The starting design was a nanobody, a single-domain antibody that reaches its target mainly through three loops, CDR1, CDR2 and CDR3. The target was the FliG C-terminal domain-containing protein from Bacteria; FliG is part of the switch complex of the bacterial flagellar motor. The structures and the binding outcomes here are all computed, and no laboratory measurement of affinity supports them.

Target sequence: NTAIQEILKRADKKALTLALKGADDELKEKFFSNMSKRGVEAMKEEMEFMGPVKLKDVEKAQHEIVEIVRELDSE

Starting nanobody sequence: QVQLQESGGGLVQAGGSLRLSCAASGSTSGILDMGWYRQAPGKQRELVAVISSPFILYADSVKGRFTISRDNAKNTVYLQMDSLRPEDTAVYYCNAGEPGRSGPEYWGQGTQVTVSS

Predicted structure:
Amino acid sequence: NTAIQEILKRADKKALTLALKGADDELKEKFFSNMSKRGVEAMKEEMEFMGPVKLKDVEKAQHEIVEIVRELDSE
Amino acid sequence: QVQLQESGGGLVQAGGSLRLSCAASGSTSGILDMGWYRQAPGKQRELVAVISSPFILYADSVKGRFTISRDNAKNTVYLQMDSLRPEDTAVYYCNAGEPGRSGPEYWGQGTQVTVSS
């Protein structure tokens, strides 16, 4: 899935991690299958380090990821 | 196939610095991460650093002393090693990985780093 790999290249680490922490399992798996084993481990460690997060912050981060998707679609 | 070529190893005194480079060639479009492992004689290879955008990982033993960076346009990864210690002595291997939990991994032939006291 080339689009997800491009999102991984463009996304801010903190925003991507926060967005996926709030995502359902199907969406998480789409990202994980496009990452290396070591990349998935790094993201999971970052998610655990974050601890509890506010829904508002998750939604803001998800919006940032959606904006990247829109940029990829217009290219 | 992907070929990885390391350079920059050598002999350095404790406290010194070295910069390793690794260039990837061949069918490189599928590479997602690149990194460095090391292996001292009689020990298992251990992770030193990996960059898998947007994430970077370091072994605890090198945090604050080593810095990994990557030039995606050149398919090249670098390891800046500062404040070197004798225990950093090892063969350093470049590694690259493709997507997936069982995705292919590629390895360089290694470059010797020797840190004298």
């Amino acid at each position: 899935n080339t689009a997800i790999q491009e999102i991984l290249k463009r996304a801010d680490k903190k925003a991507l991690t926060l967005a996926l922490k709030g995502a359902d399992d199907e969406l998480k798996e789409k990202f994980f299958s496009n990452m290396s084993k070591r990349g998935v481990e790094a993201m999971k460690e970052e998610m655990e380090f974050m601890g509890p997060v506010k829904l508002k912050d998750v939604e803001k981060a998800q919006h940032e990821i959606v904006e990247i998707v829109r940029e990829l679609d217009s290219e | 196939q992907v070929q990885l070529q390391e350079s920059g190893g050598g002999l350095v005194q404790a406290g010194g610095s070295l910069r390793l480079s690794c260039a990837a060639s061949g069918s490189t479009s599928g590479i997602l991460d690149m990194g460095w492992y090391r292996q001292a004689p009689g020990k298992q290879r251990e992770l030193v650093a990996v960059i898998s955008s947007p994430f970077i990982l370091y072994a605890d033993s090198v945090k604050g002393r080593f810095t990994i960076s990557r030039d995606n346009a050149k398919n090249t990864v670098y390891l800046q090693m500062d404040s070197l210690r004798p225990e950093d002595t090892a063969v350093y291997y470049c590694n690259a990985g493709e997507p997936g939990r069982s995705g292919p991994e590629y390895w360089g032939q290694g470059t010797q780093v020797t840190v004298s006291s």

Residues are numbered sequentially along each chain, not by an antibody scheme. The model could not place the starting nanobody reliably on the target, so its contacts were unknown at the outset. Each trial was compared with the parent, the best design so far.

### Trial 1: Leu57→Gly

Leu57 sits in CDR2 of the nanobody. This mutation removed its nonpolar side chain, whose partners in the parent could not be read. According to the structural model, Leu57→Gly decreases predicted binding to the target, and the parent was kept. The variant had no reliable pose either, so the contacts explain nothing, though losing a sizeable greasy side chain may have contributed.

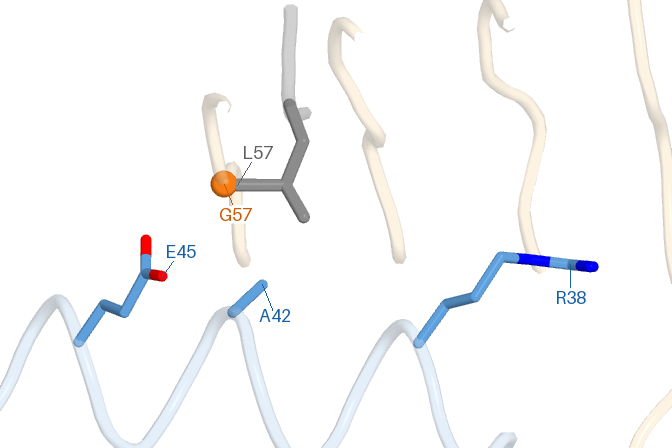
Close-up of Leu57→Gly, with the old side chain in gray, the new one in orange and target residues Arg38, Ala42 and Glu45 in blue. In every panel, a dashed line is a polar contact in that particular model; some don't hold up in repeat predictions, and the text doesn't count them.

### Trial 2: Asp33→Trp

Asp33, in CDR1, is small and negatively charged; tryptophan is large, aromatic and uncharged. What the aspartate touched was again unknown. The Asp33→Trp variant is predicted to show weaker binding than the parent, which stayed in place. No dependable contacts emerged for the tryptophan. Loss of the negative charge is a possible reason, since the target carries many lysines and arginines.

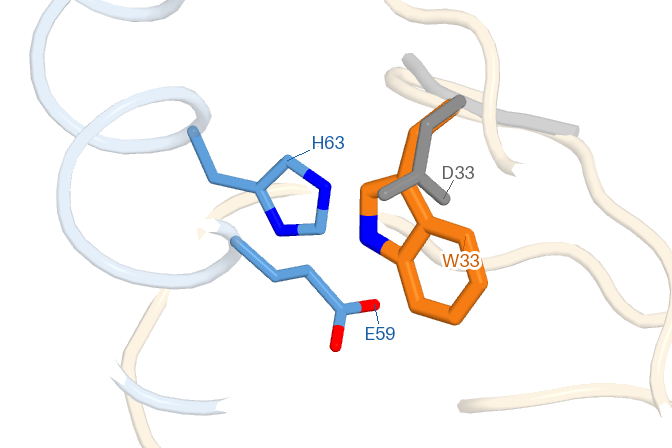
Close-up of Asp33→Trp, with the old binder laid onto the new pose and target residues Glu59 and His63 drawn.

### Trial 3: Arg101→Leu

Arg101 lies in CDR3, and its role in the parent was unclear. The mutation exchanged a long, positively charged side chain for a nonpolar one. In this binder, Arg101→Leu is predicted to leave binding about the same, so the parent was not replaced. With no trustworthy pose before or after, the contacts cannot say why the swap was tolerated.

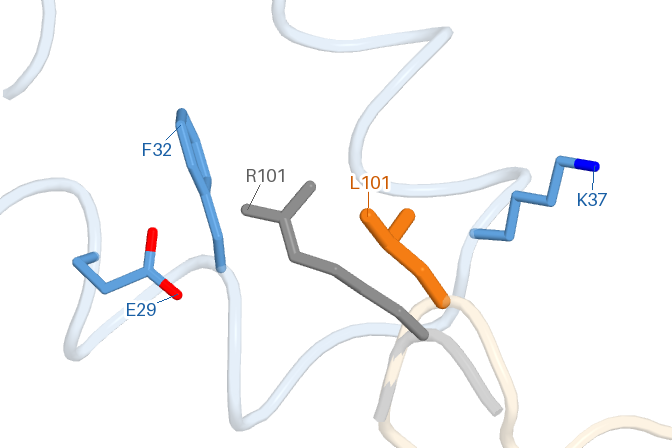
Close-up of Arg101→Leu with target residues Glu29, Phe32 and Lys37.

### Trial 4: Phe55→Gly

Phe55 is a large aromatic residue in CDR2, and its partners were also unresolved. Glycine left nothing in place of the ring. Variant Phe55→Gly behaved in the predictions as a compromised binder, and the parent carried on unchanged. The glycine could not be placed with confidence, but loss of a broad nonpolar surface is a plausible cause.

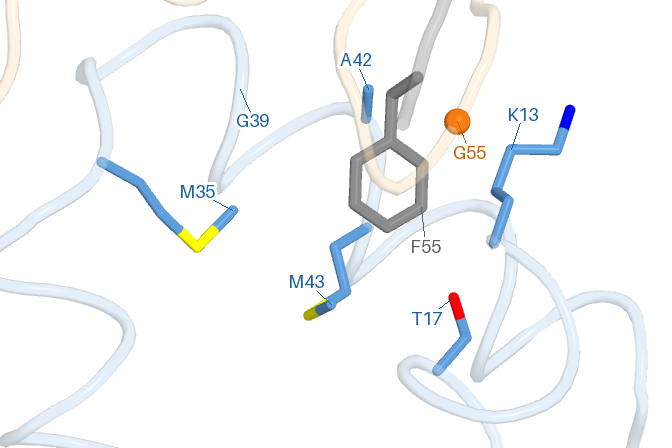
Close-up of Phe55→Gly with target residues Lys13, Thr17, Met35, Gly39, Ala42 and Met43.

### Trial 5: Asp33→Glu

This mutation returned to Asp33 in CDR1, whose contacts were still unknown, and kept the negative charge on a slightly longer side chain. Asp33→Glu appears to improve predicted binding to the target, and the variant became the new parent. Glu33 was modelled with a hydrogen bond to the target's Ser36 and a salt bridge with its Arg38. An acid plausibly suits that arginine, but without a starting pose the advantage over aspartate cannot be explained.

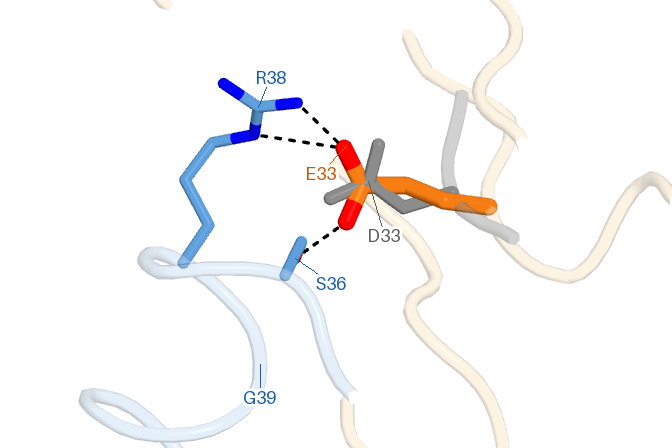
Close-up of Asp33→Glu with target residues Ser36, Arg38 and Gly39.

### Trial 6: Arg101→Tyr

In the new parent, Arg101 of CDR3 formed a salt bridge with the target's Glu29. The mutation put an uncharged aromatic residue there. According to the structural model, Arg101→Tyr decreases predicted binding to the target by a wide margin, so the Glu33 parent remained. Tyr101 had no reliable contacts. The lost salt bridge may matter, but leucine had also removed the charge, at no clear cost in the earlier parent, so the cause stays open.

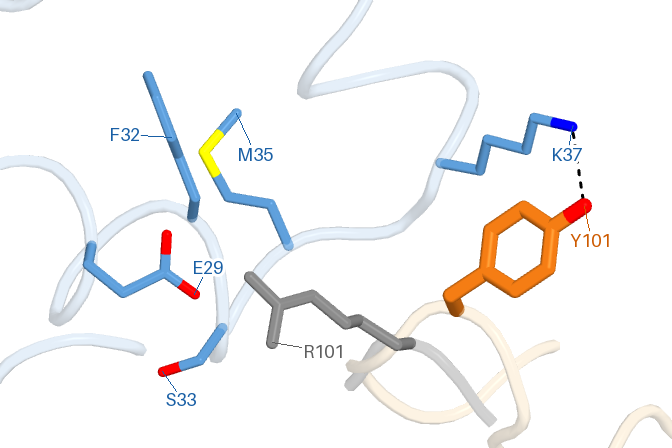
Close-up of Arg101→Tyr with target residues Glu29, Phe32, Ser33, Met35 and Lys37.

### Trial 7: Ser53→Pro

Ser53, in CDR2, made a hydrogen bond to the backbone of the target's Leu8. Proline replaced this small polar side chain with a nonpolar one. The Ser53→Pro variant is predicted to show far stronger binding than the parent, and it took over that role. Pro53 rested against the target's Leu8 and Lys9. Nearby, the binder's Leu32 moved from Gln5 and Lys9 to Met35, Pro54 exchanged Leu8 for Met43, and Phe55 gained Gly39. A nonpolar side chain beside Leu8 may be part of the reason.

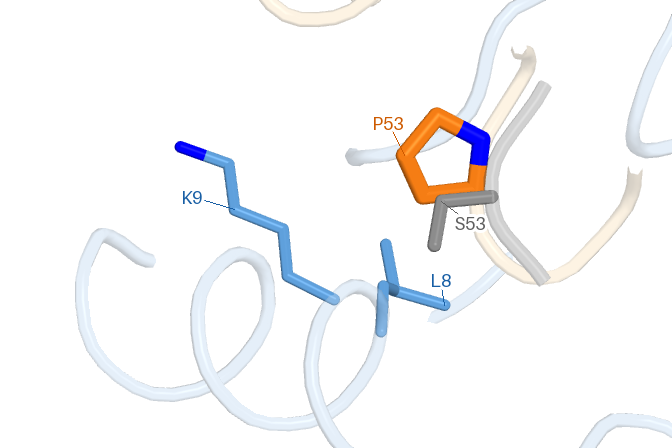
Close-up of Ser53→Pro with target residues Leu8 and Lys9.

### Trial 8: Pro53→Tyr

Pro53 lay against the target's Leu8 and Lys9, and this mutation put a much larger aromatic residue in its place. In this binder, Pro53→Tyr is predicted to reduce binding severely; the proline parent was retained. Tyr53 still met both Leu8 and Lys9, so its direct contacts do not account for the drop. The binder's Leu32, however, left Met35 for Gln5 and Lys9, perhaps because the added bulk disturbed the surroundings.

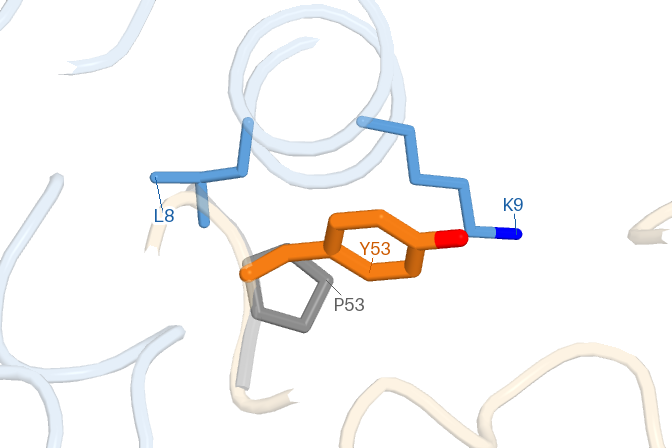
Close-up of Pro53→Tyr with target residues Leu8 and Lys9.

### Trial 9: Ser52→Tyr

Ser52, also in CDR2, hydrogen-bonded to the target's Ser36. The mutation introduced a bulky aromatic side chain. Variant Ser52→Tyr behaved in the model as a badly compromised binder, and the parent held its place. Tyr52 packed against the target's Arg38 and Gly39, while the binder's Tyr37 lost its hydrogen bond to Arg38, and Leu47 and Leu57 lost their packing there. The larger residue probably crowded out these neighbors.

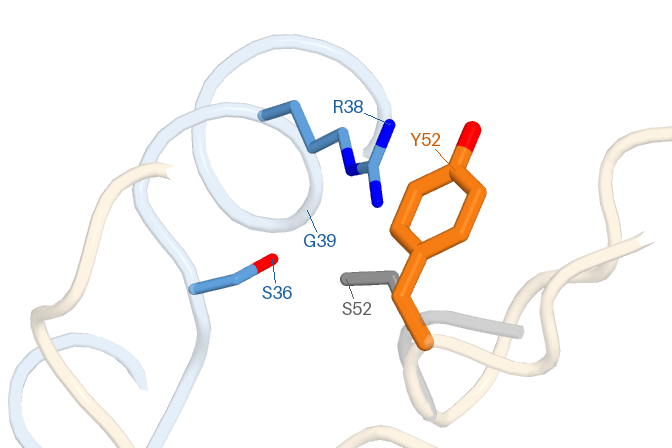
Close-up of Ser52→Tyr with target residues Ser36, Arg38 and Gly39.

### Trial 10: Pro54→Gly

Pro54, next along CDR2, packed against Lys13, Leu16 and Met43 of the target. Glycine took away that nonpolar side chain. Pro54→Gly appears to impair predicted binding to the target greatly, so the parent stood. The binder shifted, leaving Gly54 with only marginal contact with Leu8, Lys9 and Lys13. Phe55 lost Met43 and Leu57 lost Arg38. Glycine is likely too small to fill the space.

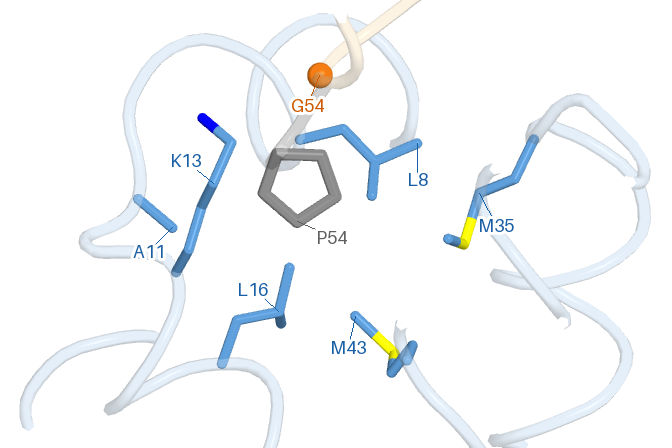
Close-up of Pro54→Gly with target residues Leu8, Ala11, Lys13, Leu16, Met35 and Met43.

### Trial 11: Leu57→Val

Leu57 packed against the target's Arg38 in this parent. Valine is also nonpolar but smaller. According to the structural model, Leu57→Val decreases predicted binding to the target sharply, and the parent was unchanged. Val57 still packed against Arg38, while the binder's Pro54 lost Leu16. The shorter side chain may fill the site less well, though so large a drop is not evident from the contacts.

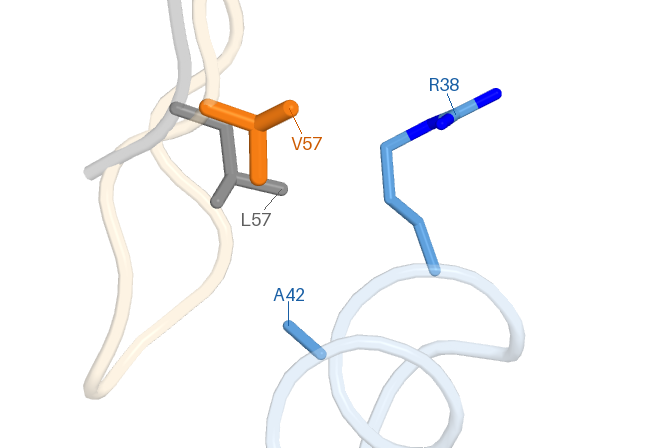
Close-up of Leu57→Val with target residues Arg38 and Ala42.

### Trial 12: Glu33→Asp

Glu33 made a hydrogen bond to the target's Ser36 and a salt bridge with its Arg38. This mutation restored the original aspartate, now alongside Pro53. The Glu33→Asp variant is predicted to show stronger binding than the parent, and it became the new parent. Asp33 kept both interactions and also packed against Arg38. The binder's Asn95 gained a hydrogen bond to Arg38, and Pro99 gained packing on Met35, while Arg101 lost its salt bridge with Glu29. The shorter acid seems to fit better in this setting.

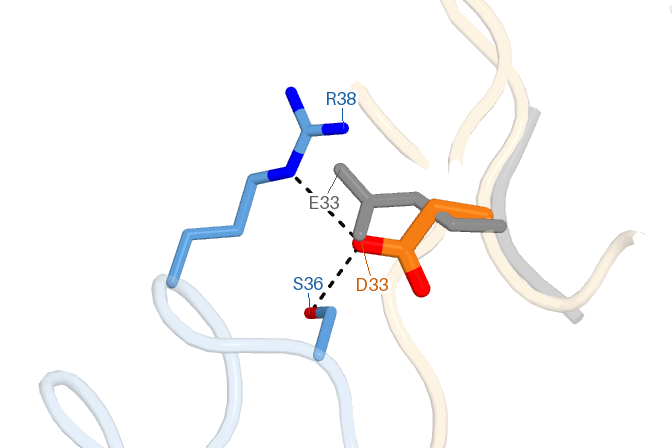
Close-up of Glu33→Asp with target residues Ser36 and Arg38.

### Trial 13: Gly100→Gln

Gly100, in CDR3, shared a backbone-to-backbone hydrogen bond with the target's Met35. Glutamine added a long polar side chain. In this binder, Gly100→Gln is predicted to reduce binding drastically, and the Asp33 parent was kept. The backbone bond survived and Gln100 packed against the target's Ser33, but Asp33 lost its salt bridge with Arg38 and Ser52 its hydrogen bond to Ser36. The extra bulk probably disrupted the fit around it.

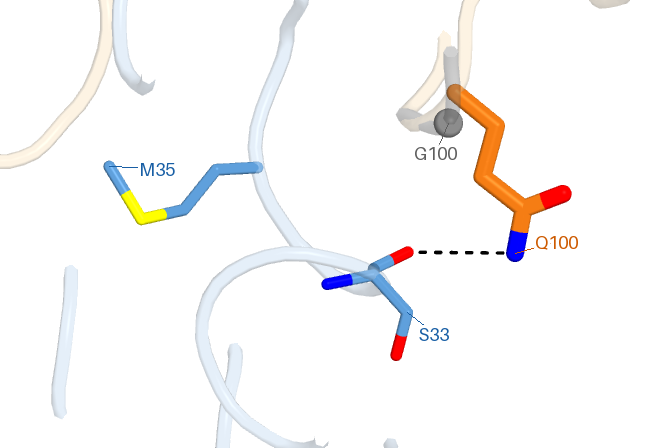
Close-up of Gly100→Gln with target residues Ser33 and Met35.

### Trial 14: Pro53→Val

Pro53 was still packed against the target's Leu8 and Lys9. Valine kept the site nonpolar with a differently shaped side chain. Variant Pro53→Val behaved in the predictions as a severely compromised binder, and the proline parent stayed. The model no longer placed this residue reliably, so the contacts give no cause. Nonpolar character alone, however, was evidently not enough here.

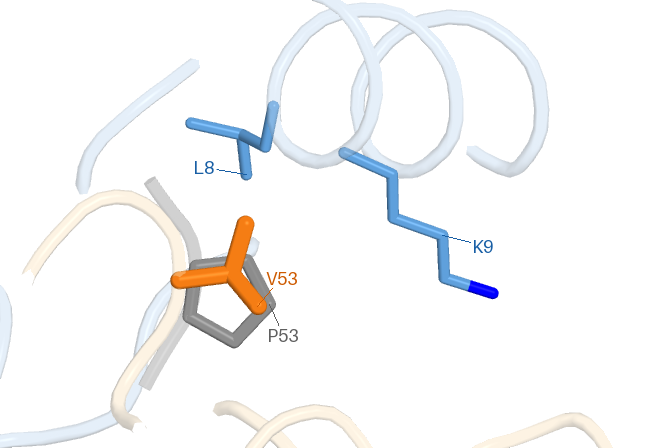
Close-up of Pro53→Val with target residues Leu8 and Lys9.

### Trial 15: Pro53→Ile

The same proline, with the same two target contacts, was next exchanged for isoleucine, which is nonpolar and larger. Pro53→Ile appears to impair predicted binding to the target strongly, so the parent was again retained. Ile53 still touched Leu8 and Lys9, but the binder's Pro54 lost Leu16 and Met43, and Pro99 lost Met35. The side chain's different size and shape may have unsettled its neighbors.

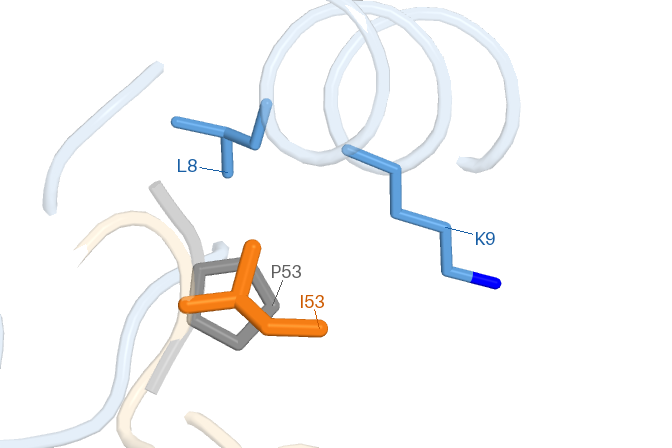
Close-up of Pro53→Ile with target residues Leu8 and Lys9.

### Trial 16: Leu32→Asn

Leu32, in CDR1, packed against the target's Met35. Asparagine is polar and offers much less nonpolar surface. According to the structural model, Leu32→Asn decreases predicted binding to the target by a large margin, leaving the parent in place. Asn32 had only slight contact with the target's Ser36. The binder's Tyr37 lost its hydrogen bond to Arg38, and Ser52 lost one to the backbone of Gly39. A polar side chain is probably a poor match for Met35.

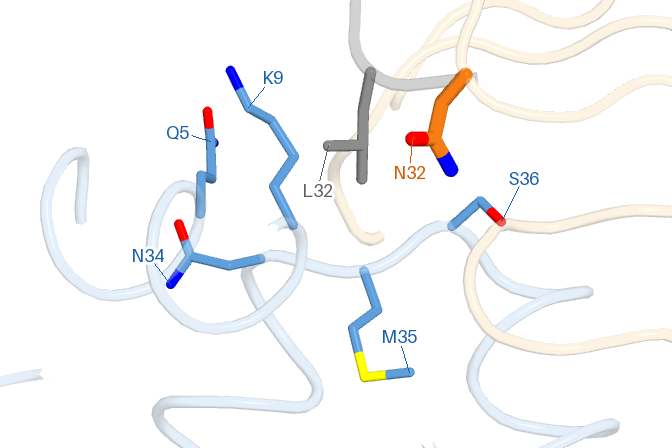
Close-up of Leu32→Asn with target residues Gln5, Lys9, Asn34, Met35 and Ser36.

### The best design and what this target wants

The best design was the Trial 12 variant, predicted to bind far better than the starting nanobody. Because Asp33 had been restored, it differed from the start only by Ser53→Pro.

Best design sequence: QVQLQESGGGLVQAGGSLRLSCAASGSTSGILDMGWYRQAPGKQRELVAVISPPFILYADSVKGRFTISRDNAKNTVYLQMDSLRPEDTAVYYCNAGEPGRSGPEYWGQGTQVTVSS

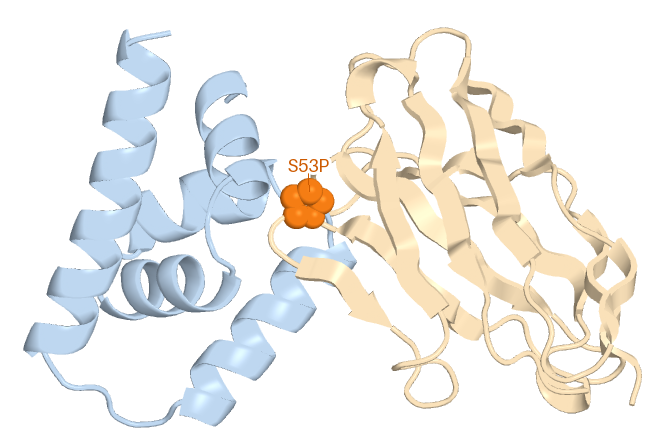
The whole complex, with the target in pale blue, the binder in pale orange and the side chain that differs from the start as orange spheres.

The predictions favor a binder that pairs nonpolar CDR2 contacts with a negative charge facing the target's Arg38. In CDR2, Pro53 covers Leu8 and Lys9, Pro54 reaches Lys13, Leu16 and Met43, and Phe55 reaches Lys13, Ala42 and Met43. Position 53 favored proline over serine, tyrosine, valine and isoleucine, so a nonpolar side chain there is not sufficient. Glycine was unfavorable at 54 and 55. Position 57 favored leucine over both valine and glycine.

Position 33 calls for an acid. Glutamate was favored when residue 53 was serine and aspartate when it was proline, so the preferred length seems to depend on the surroundings. Position 32 favored nonpolar leucine, which meets Met35, over asparagine. Small residues appear to suit positions 52 and 100: Ser52 hydrogen-bonds to Ser36 and to the backbone of Gly39, while Gly100 bonds through its backbone to Met35.

The predictions advise against bulk at 52 or 100, loss of side chain in CDR2, and loss of the acid at 33. Position 101 is less settled: leucine made little difference in the starting design, tyrosine was strongly unfavorable in a later parent, and the best design no longer has the Arg101 salt bridge.